# Designing a nanobody against a RidA family protein

The target is a RidA family protein from Mycobacteriales: MAAQDDRGYSPVVRVGDHAWASGVVALDDSGEVVGGSDTYAQAIAVFEGVDNALSAVRLSIKDVVQTRIFLAPEAEWSGAARAFKEVFATILPAATMVRVHSLALPELQIEVEVTAVDRG

The starting nanobody, numbered sequentially along its chain, was: EVQLVESGGGVVQPGGSLRLSCAASGFTQKIIAMYWYRQAAGIERELIASITRSGSTKYVDSVKGRFTISRDNSENTMYLQMNSLRAEDTGLYYCAALGVDTIGGTVVGVYLYWGQGTLVTVSS

Here is the predicted structure of the unmutated complex.
């Protein structure tokens, strides 16, 4: 559970069968961007991070029903779309992908938040 | 309470030097990177220097060779040594810190903390 006094959010929230994961970006725990300047590679790392975040509440990426994808201004749209298609081809969640003014760091190209549902 | 407190700003002549400090306290997240941003009047703040937990540093071209970012982990303090200052370096300088949450070693949540800024004025 995230510290509450300076953020007010949790990485993952589960209520009953529904879960929400906060935005995931392509960073490792040493502060380095995973996937370099390649939008596709960052996107793959981000989707792996989504799967890992959901595992904390006993769900997986297969349970995702909605994605919201935020791209940096310089991000390659087609690279993100390709990664999305490869990962979600049989899961078929609802999706929004938009370009935003900026992400938290200039090297980050993609951020993804998801909603997941445990269907049993 | 999470706090980032900048200090060391002031008025200096062109060619002079200043050392900015950013004291960090109250964090419960793992801090994986710290940054200096600069904001001149009327423009969006810009990232000028970064240092990661692994010690990797980066600089924008306009300050490379003149500014040095460093970190003292025992004091939880970051510094920006600014040499050969120019009039265009005038602005508010902000410290920022990137906090993360992890699950099994994977970063799954990020938050960027900001300080209040310290003013640097370079004028003859």
């Amino acid at each position: 559970m995230a510290a509450q006094d300076d953020r007010g959010y949790s990485p993952v929230v589960r209520v009953g069968d529904h879960a929400w994961a906060s935005g995931v970006v392509a960073l490792d725990d040493s502060g380095e961007v995973v996937g370099g300047s390649d939008t596709y590679a960052q996107a793959i790392a981000v989707f792996e991070g989504v799967d890992n975040a959901l595992s904390a509440v006993r769900l997986s990426i297969k349970d995702v029903v909605q994605t919201r994808i935020f791209l940096a201004p310089e991000a390659e749209w087609s690279g993100a779309a390709r990664a999305f298609k490869e990962v979600f081809a049989t899961i078929l969640p609802a999706a929004t992908m938009v370009r935003v003014h900026s992400l938290a760091l200039p090297e980050l190209q993609i951020e993804v938040e998801v909603t997941a549902v445990d269907r049993g | 309470e999470v706090q980032l407190v900048e200090s060391g700003g002031g008025v200096v002549q062109p060619g002079g030097s200043l050392r900015l400090s950013c004291a960090a306290s109250g964090f419960t997240q793992k801090i994986i990177a710290m940054y200096w941003y600069r904001q001149a009047a009327g423009i969006e703040r810009e990232l000028i220097a970064s240092i990661t937990r692994s010690g990797s540093t980066k600089y924008v071209d306009s300050v490379k060779g003149r500014f040095t970012i460093s970190r003292d982990n025992s004091e939880n303090t970051m510094y920006l040594q600014m040499n050969s200052l120019r009039a265009e370096d005038t602005g508010l300088y902000y410290c920022a810190a990137l906090g993360v949450d992890t699950i099994g070693g994977t970063v799954v949540g990020v938050y960027l903390y900001w300080g209040q800024g310290t003013l640097v004025t370079v004028s003859s």

All structures and binding effects described here were computed, and none was measured.

## Asp101Leu

The first candidate carried Asp101Leu in the nanobody's CDR3, and the modelled interface improved. Aspartate had formed a salt bridge with target Arg7 and touched Pro11. Leucine gave up the charge pairing but lay against target Arg7, Tyr9, Ser10 and Pro11, while the neighbouring binder backbone gained hydrogen bonds to Arg7. Broader packing may have outweighed the loss of the salt bridge and some CDR1 contacts. This candidate became the baseline.

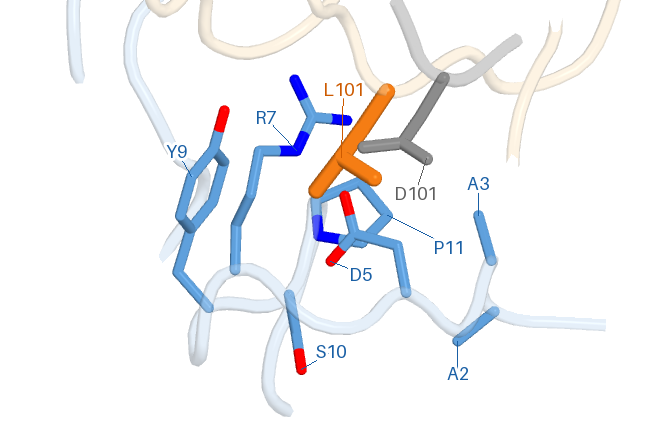
Asp101Leu, with the old side chain in gray, the new one in orange and target residues including Arg7, Tyr9, Ser10 and Pro11 in blue. In every panel, a dashed line is a polar contact in that particular model; the text goes by what most predictions agree on, which may be fewer bonds.

## Gln29Leu/Val110Ile

Combining Gln29Leu in CDR1 with Val110Ile in CDR3 reduced predicted binding. Gln29 had only grazed the target's N-terminal segment, and leucine found no lasting partner. Ile110 kept valine's contact with target Val25, lost Ala104 and added a hydrogen bond from its backbone to Tyr9. Binder hydrogen bonds to target Arg7 and Glu32 were lost elsewhere. Neither change could be blamed alone, and both were dropped.

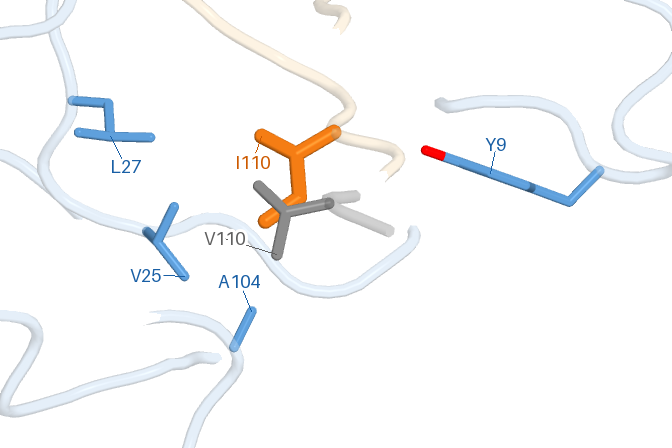
Val110Ile beside target Tyr9, Val25, Leu27 and Ala104.

## Leu101Asp/Ile103Val

The CDR3 pair Leu101Asp/Ile103Val was predicted to be damaging. Aspartate recovered its salt bridge with target Arg7 and hydrogen-bonded to Tyr9, but packed less broadly. Binder Ile103 had covered a nonpolar patch formed by target Pro11, Val12 and the helix residues Ala53 and Ala56, and the shorter valine no longer reached Val12. The polar gains apparently did not repay the lost packing, and the baseline stayed.

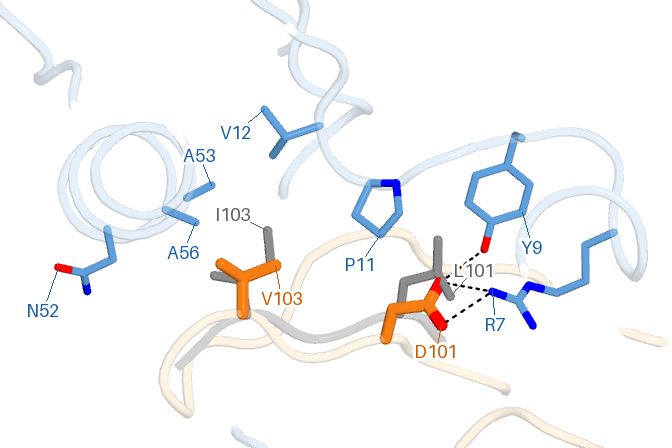
Leu101Asp/Ile103Val with target Arg7, Tyr9, Pro11, Val12, Ala53 and Ala56.

## Ser56Asn

Ser56Asn, in CDR2, left predicted binding essentially unchanged. Serine had hydrogen-bonded to Glu32 in a target loop, and asparagine kept that bond while also resting against the glutamate. Either small polar side chain seemed able to do the job. The baseline retained serine.

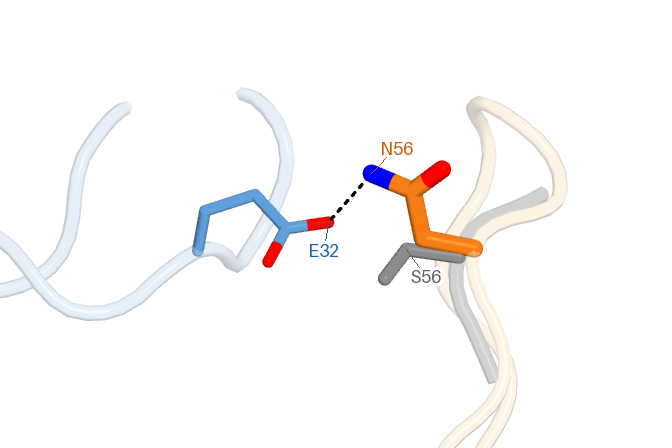
Ser56Asn next to target Glu32.

## Gly109Asn

With Gly109Asn in CDR3, the modelled interface deteriorated. The main-chain hydrogen bond to target Gly23 survived and asparagine added contacts with Tyr9 and Ser22, but binder Gly99 lost its bond to target Arg7. These contacts do not clearly explain the result, although a side chain might strain a loop lying so close to the target's backbone. Glycine was kept.

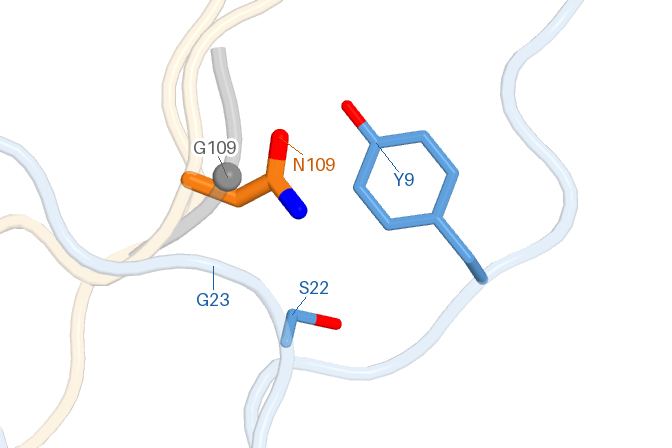
Gly109Asn among target Tyr9, Ser22 and Gly23.

## Gln29Arg

The CDR1 change Gln29Arg was predicted to be tolerated, with no clear gain. Glutamine had brushed target Ala3, Gln4, Asp5 and Arg7. Arginine formed no persistent contact despite the acidic residues nearby, suggesting that this position contributed little. The change was not carried forward.

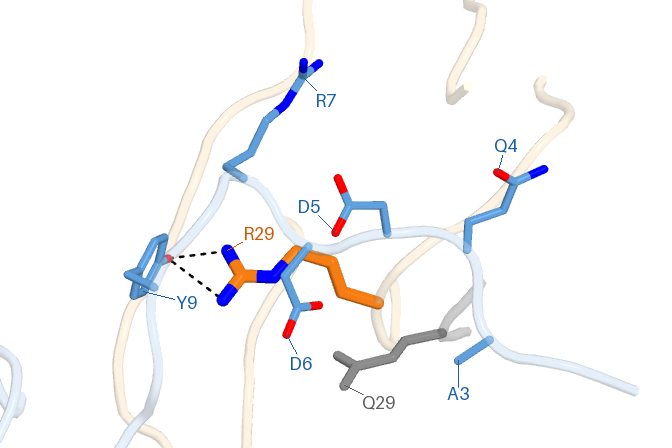
Gln29Arg near target Ala3, Gln4, Asp5, Asp6 and Arg7.

## Leu98Lys

Predicted binding was sharply reduced by Leu98Lys, near the start of CDR3. The binder's leucine had rested against target Leu105, whereas the lysine candidate could not be placed reliably on the target. A likely reason is the cost of burying a charge against a hydrophobic surface. The baseline kept Leu98.

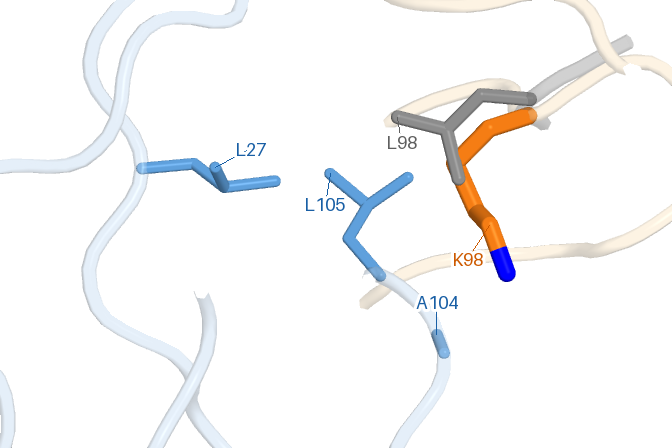
Leu98Lys with target Leu27, Ala104 and Leu105.

## Ile103Asn

Ile103Asn in CDR3 was predicted to be damaging. Isoleucine's packing across target Pro11, Val12, Ala53 and Ala56 gave way to a hydrogen bond with the Ala53 backbone. A polar amide was probably a poor substitute for hydrocarbon on this greasy patch, and isoleucine stayed.

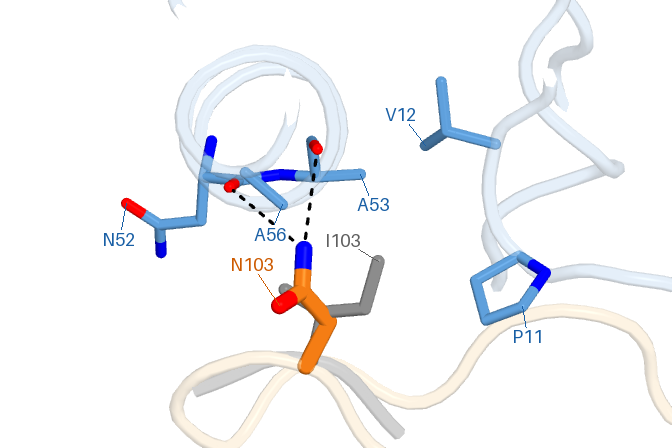
Ile103Asn facing target Pro11, Val12, Asn52, Ala53 and Ala56.

## Ser56Asn/Thr102Leu/Val108Thr

When Ser56Asn in CDR2 was joined by Thr102Leu/Val108Thr in CDR3, the modelled interface improved. Asn56 again bonded to and leaned on target Glu32. Leu102 settled against target Asp29, which threonine had only skimmed. Thr108 preserved valine's contacts with target Ser22 and Val24 but lost Pro11, and the backbone bonds from binder Gly99 and Val100 to target Arg7 disappeared.

Because Ser56Asn alone had been neutral, the gain probably involved the CDR3 changes or the combination, but their shares could not be separated. All three entered the baseline.

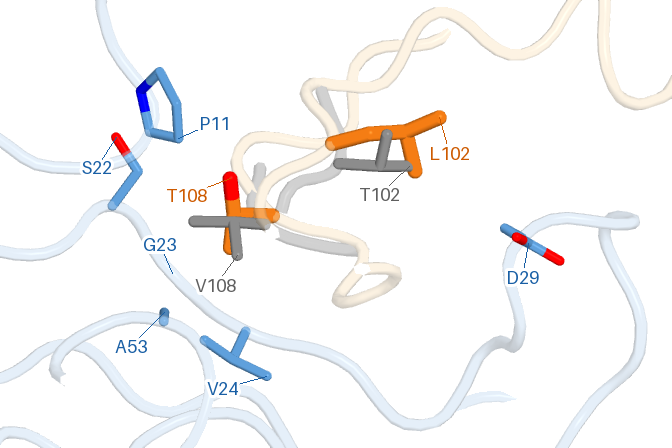
Thr102Leu/Val108Thr with target Pro11, Ser22, Val24 and Asp29.

## Thr52Asp

Thr52Asp in CDR2 was predicted to be severely damaging. Threonine had both touched and hydrogen-bonded to target Glu32, and with aspartate no dependable binding arrangement emerged. Replacing a hydroxyl donor with a negative charge beside a glutamate plausibly turned attraction into repulsion. The change was discarded.

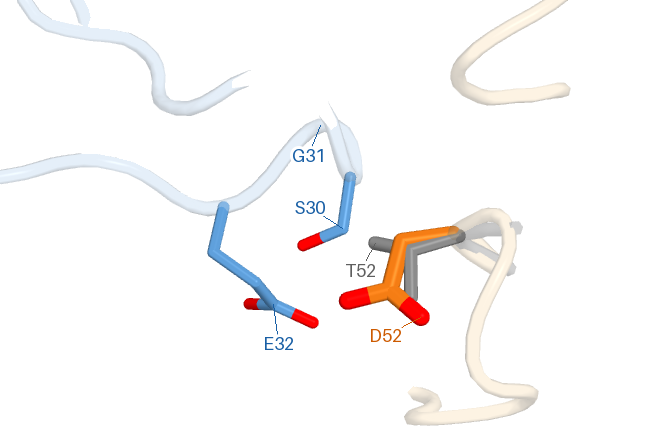
Thr52Asp, overlaid on the earlier design's pose, beside target Ser30, Gly31 and Glu32.

## Arg53Ser/Val100Tyr

Arg53Ser in CDR2 together with Val100Tyr in CDR3 was predicted to be advantageous. Arginine had hydrogen-bonded to the backbone of target Asp29, and serine bonded to that of Ser30 instead. Tyr100, like valine before it, made only glancing contact.

Elsewhere, binder Ile32 gained packing against target Asp29 and Ser30, and binder Leu98 against target Leu27, while CDR3 lost contacts with target Asp28, Asp29 and Ala104. The smaller serine may have let this target loop sit differently, but neither change was tested alone. The pair joined the baseline.

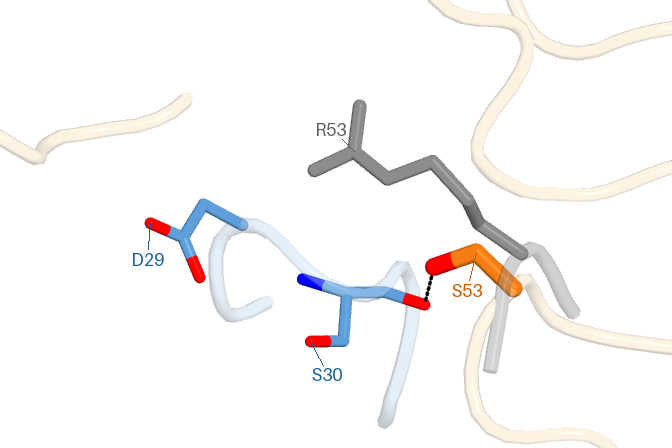
Arg53Ser alongside target Asp29 and Ser30.

## Leu102Ile/Val110Pro

The modelled interface deteriorated greatly with Leu102Ile/Val110Pro in CDR3. In the baseline, the backbone of binder Leu102 bonded to target Gln4, and binder Val110 sat against target Val25. The candidate gave no trustworthy complex to compare. Proline and the beta-branched isoleucine both restrict backbone shape, so either might have distorted the loop. Neither was kept.

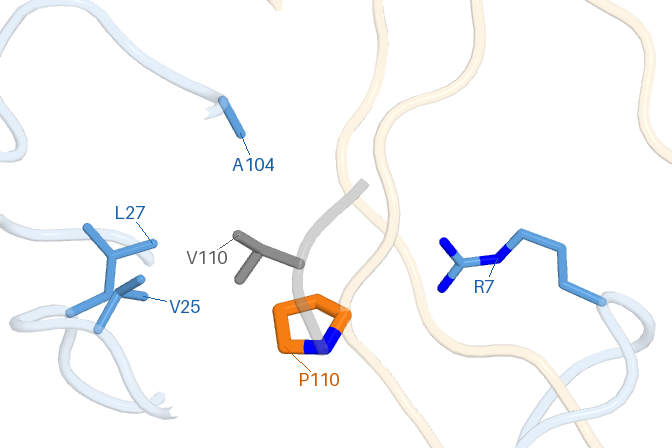
Val110Pro, overlaid on the earlier design's pose, with target Arg7, Val25, Leu27 and Ala104.

## Gly99Gln/Val110Trp

Gly99Gln/Val110Trp, both in CDR3, strongly reduced predicted binding. Gly99 had been just within reach of target Arg7, and Val110 had contacted target Val25. With both enlarged, the nanobody's position on the target became uncertain. Crowding is a reasonable guess, though it could not be pinned on either residue. The baseline stood.

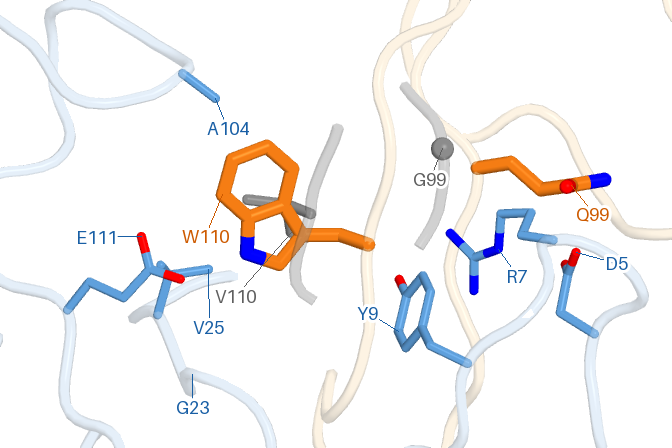
Gly99Gln/Val110Trp amid target Arg7, Tyr9, Gly23, Val25 and Ala104.

## Ile103Tyr

The CDR3 change Ile103Tyr reduced predicted binding. Tyrosine retained contacts with target Met1, Pro11, Val12 and Ala56 but exchanged Ala53 for Val57, and binder Leu101 lost touch with target Gln4. Since the ring still covered much of the patch, its shape or hydroxyl may have been the problem. Isoleucine remained.

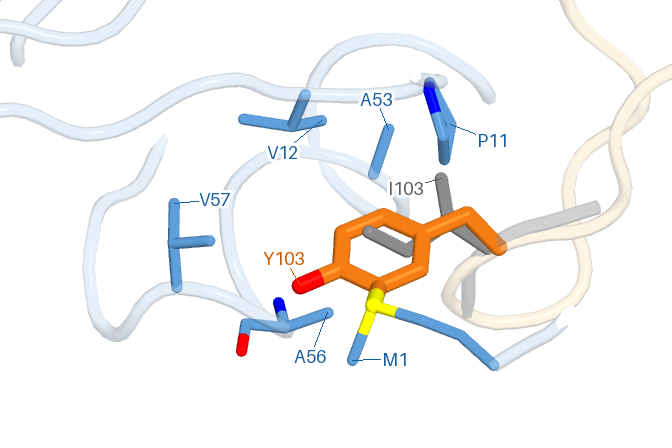
Ile103Tyr against target Met1, Pro11, Val12, Ala53, Ala56 and Val57.

## Lys58Asn/Gly99Ala/Ile103Val

Lys58Asn in CDR2, combined with Gly99Ala/Ile103Val in CDR3, was predicted to be highly damaging. Lysine's salt bridge to target Glu107 vanished, and asparagine offered no stable replacement. Ala99 gained packing against target Arg7, but Val103 fell short of target Met1, Val12 and Ala56. Binder Leu98, Thr106 and Tyr113 also lost interactions. The missing charge pair and thinner packing probably both mattered, and all three changes were rejected.

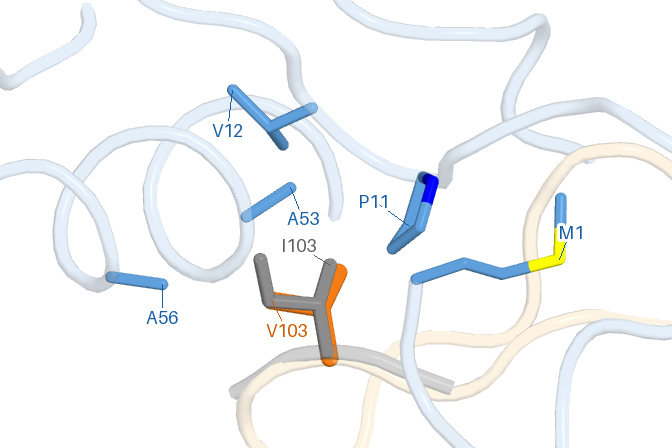
Ile103Val with target Met1, Pro11, Val12, Ala53 and Ala56.

## Arg53Ser/Ser56Asn/Val100Tyr/Asp101Leu/Thr102Leu/Val108Thr

The best design carried these six changes. Its interface was modelled with confidence, and predicted binding was greatly improved over the starting nanobody.

Its sequence was: EVQLVESGGGVVQPGGSLRLSCAASGFTQKIIAMYWYRQAAGIERELIASITSSGNTKYVDSVKGRFTISRDNSENTMYLQMNSLRAEDTGLYYCAALGYLLIGGTVTGVYLYWGQGTLVTVSS

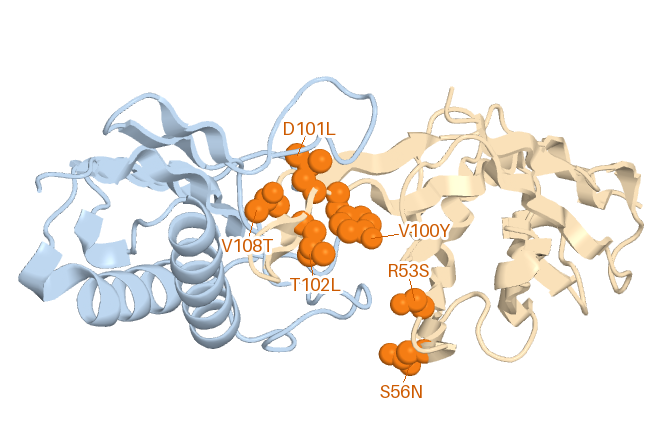
The final complex, with the target in pale blue, the binder in pale orange and side chains that differ from the start as orange spheres.

## What this target wants from a binder

The predictions favored a CDR3 with well-fitted aliphatic side chains. Binder Leu101 lay along target Tyr9 to Pro11, where it did better than a salt-bridging aspartate. Binder Ile103 spanned target Pro11, Val12, Ala53 and Ala56, outperforming asparagine and tyrosine, while valine appeared only in losing combinations. Binder Leu98 and Val110 met target Leu27 and Val25, and glycine was preferred to asparagine at binder position 109, against the target's backbone.

In CDR2, the predictions favored neutral hydrogen-bond donors at positions 52, 54 and 56 around target Glu32. The best design also kept Lys58 opposite target Glu107, and Tyr111 and Tyr113 against target Arg7, although their individual contributions were not isolated.

The clearest things to avoid were a negative charge at binder position 52 and a positive one at 98. Proline or tryptophan at 110 and larger residues at 99 also looked risky, though they were only ever modelled alongside other changes.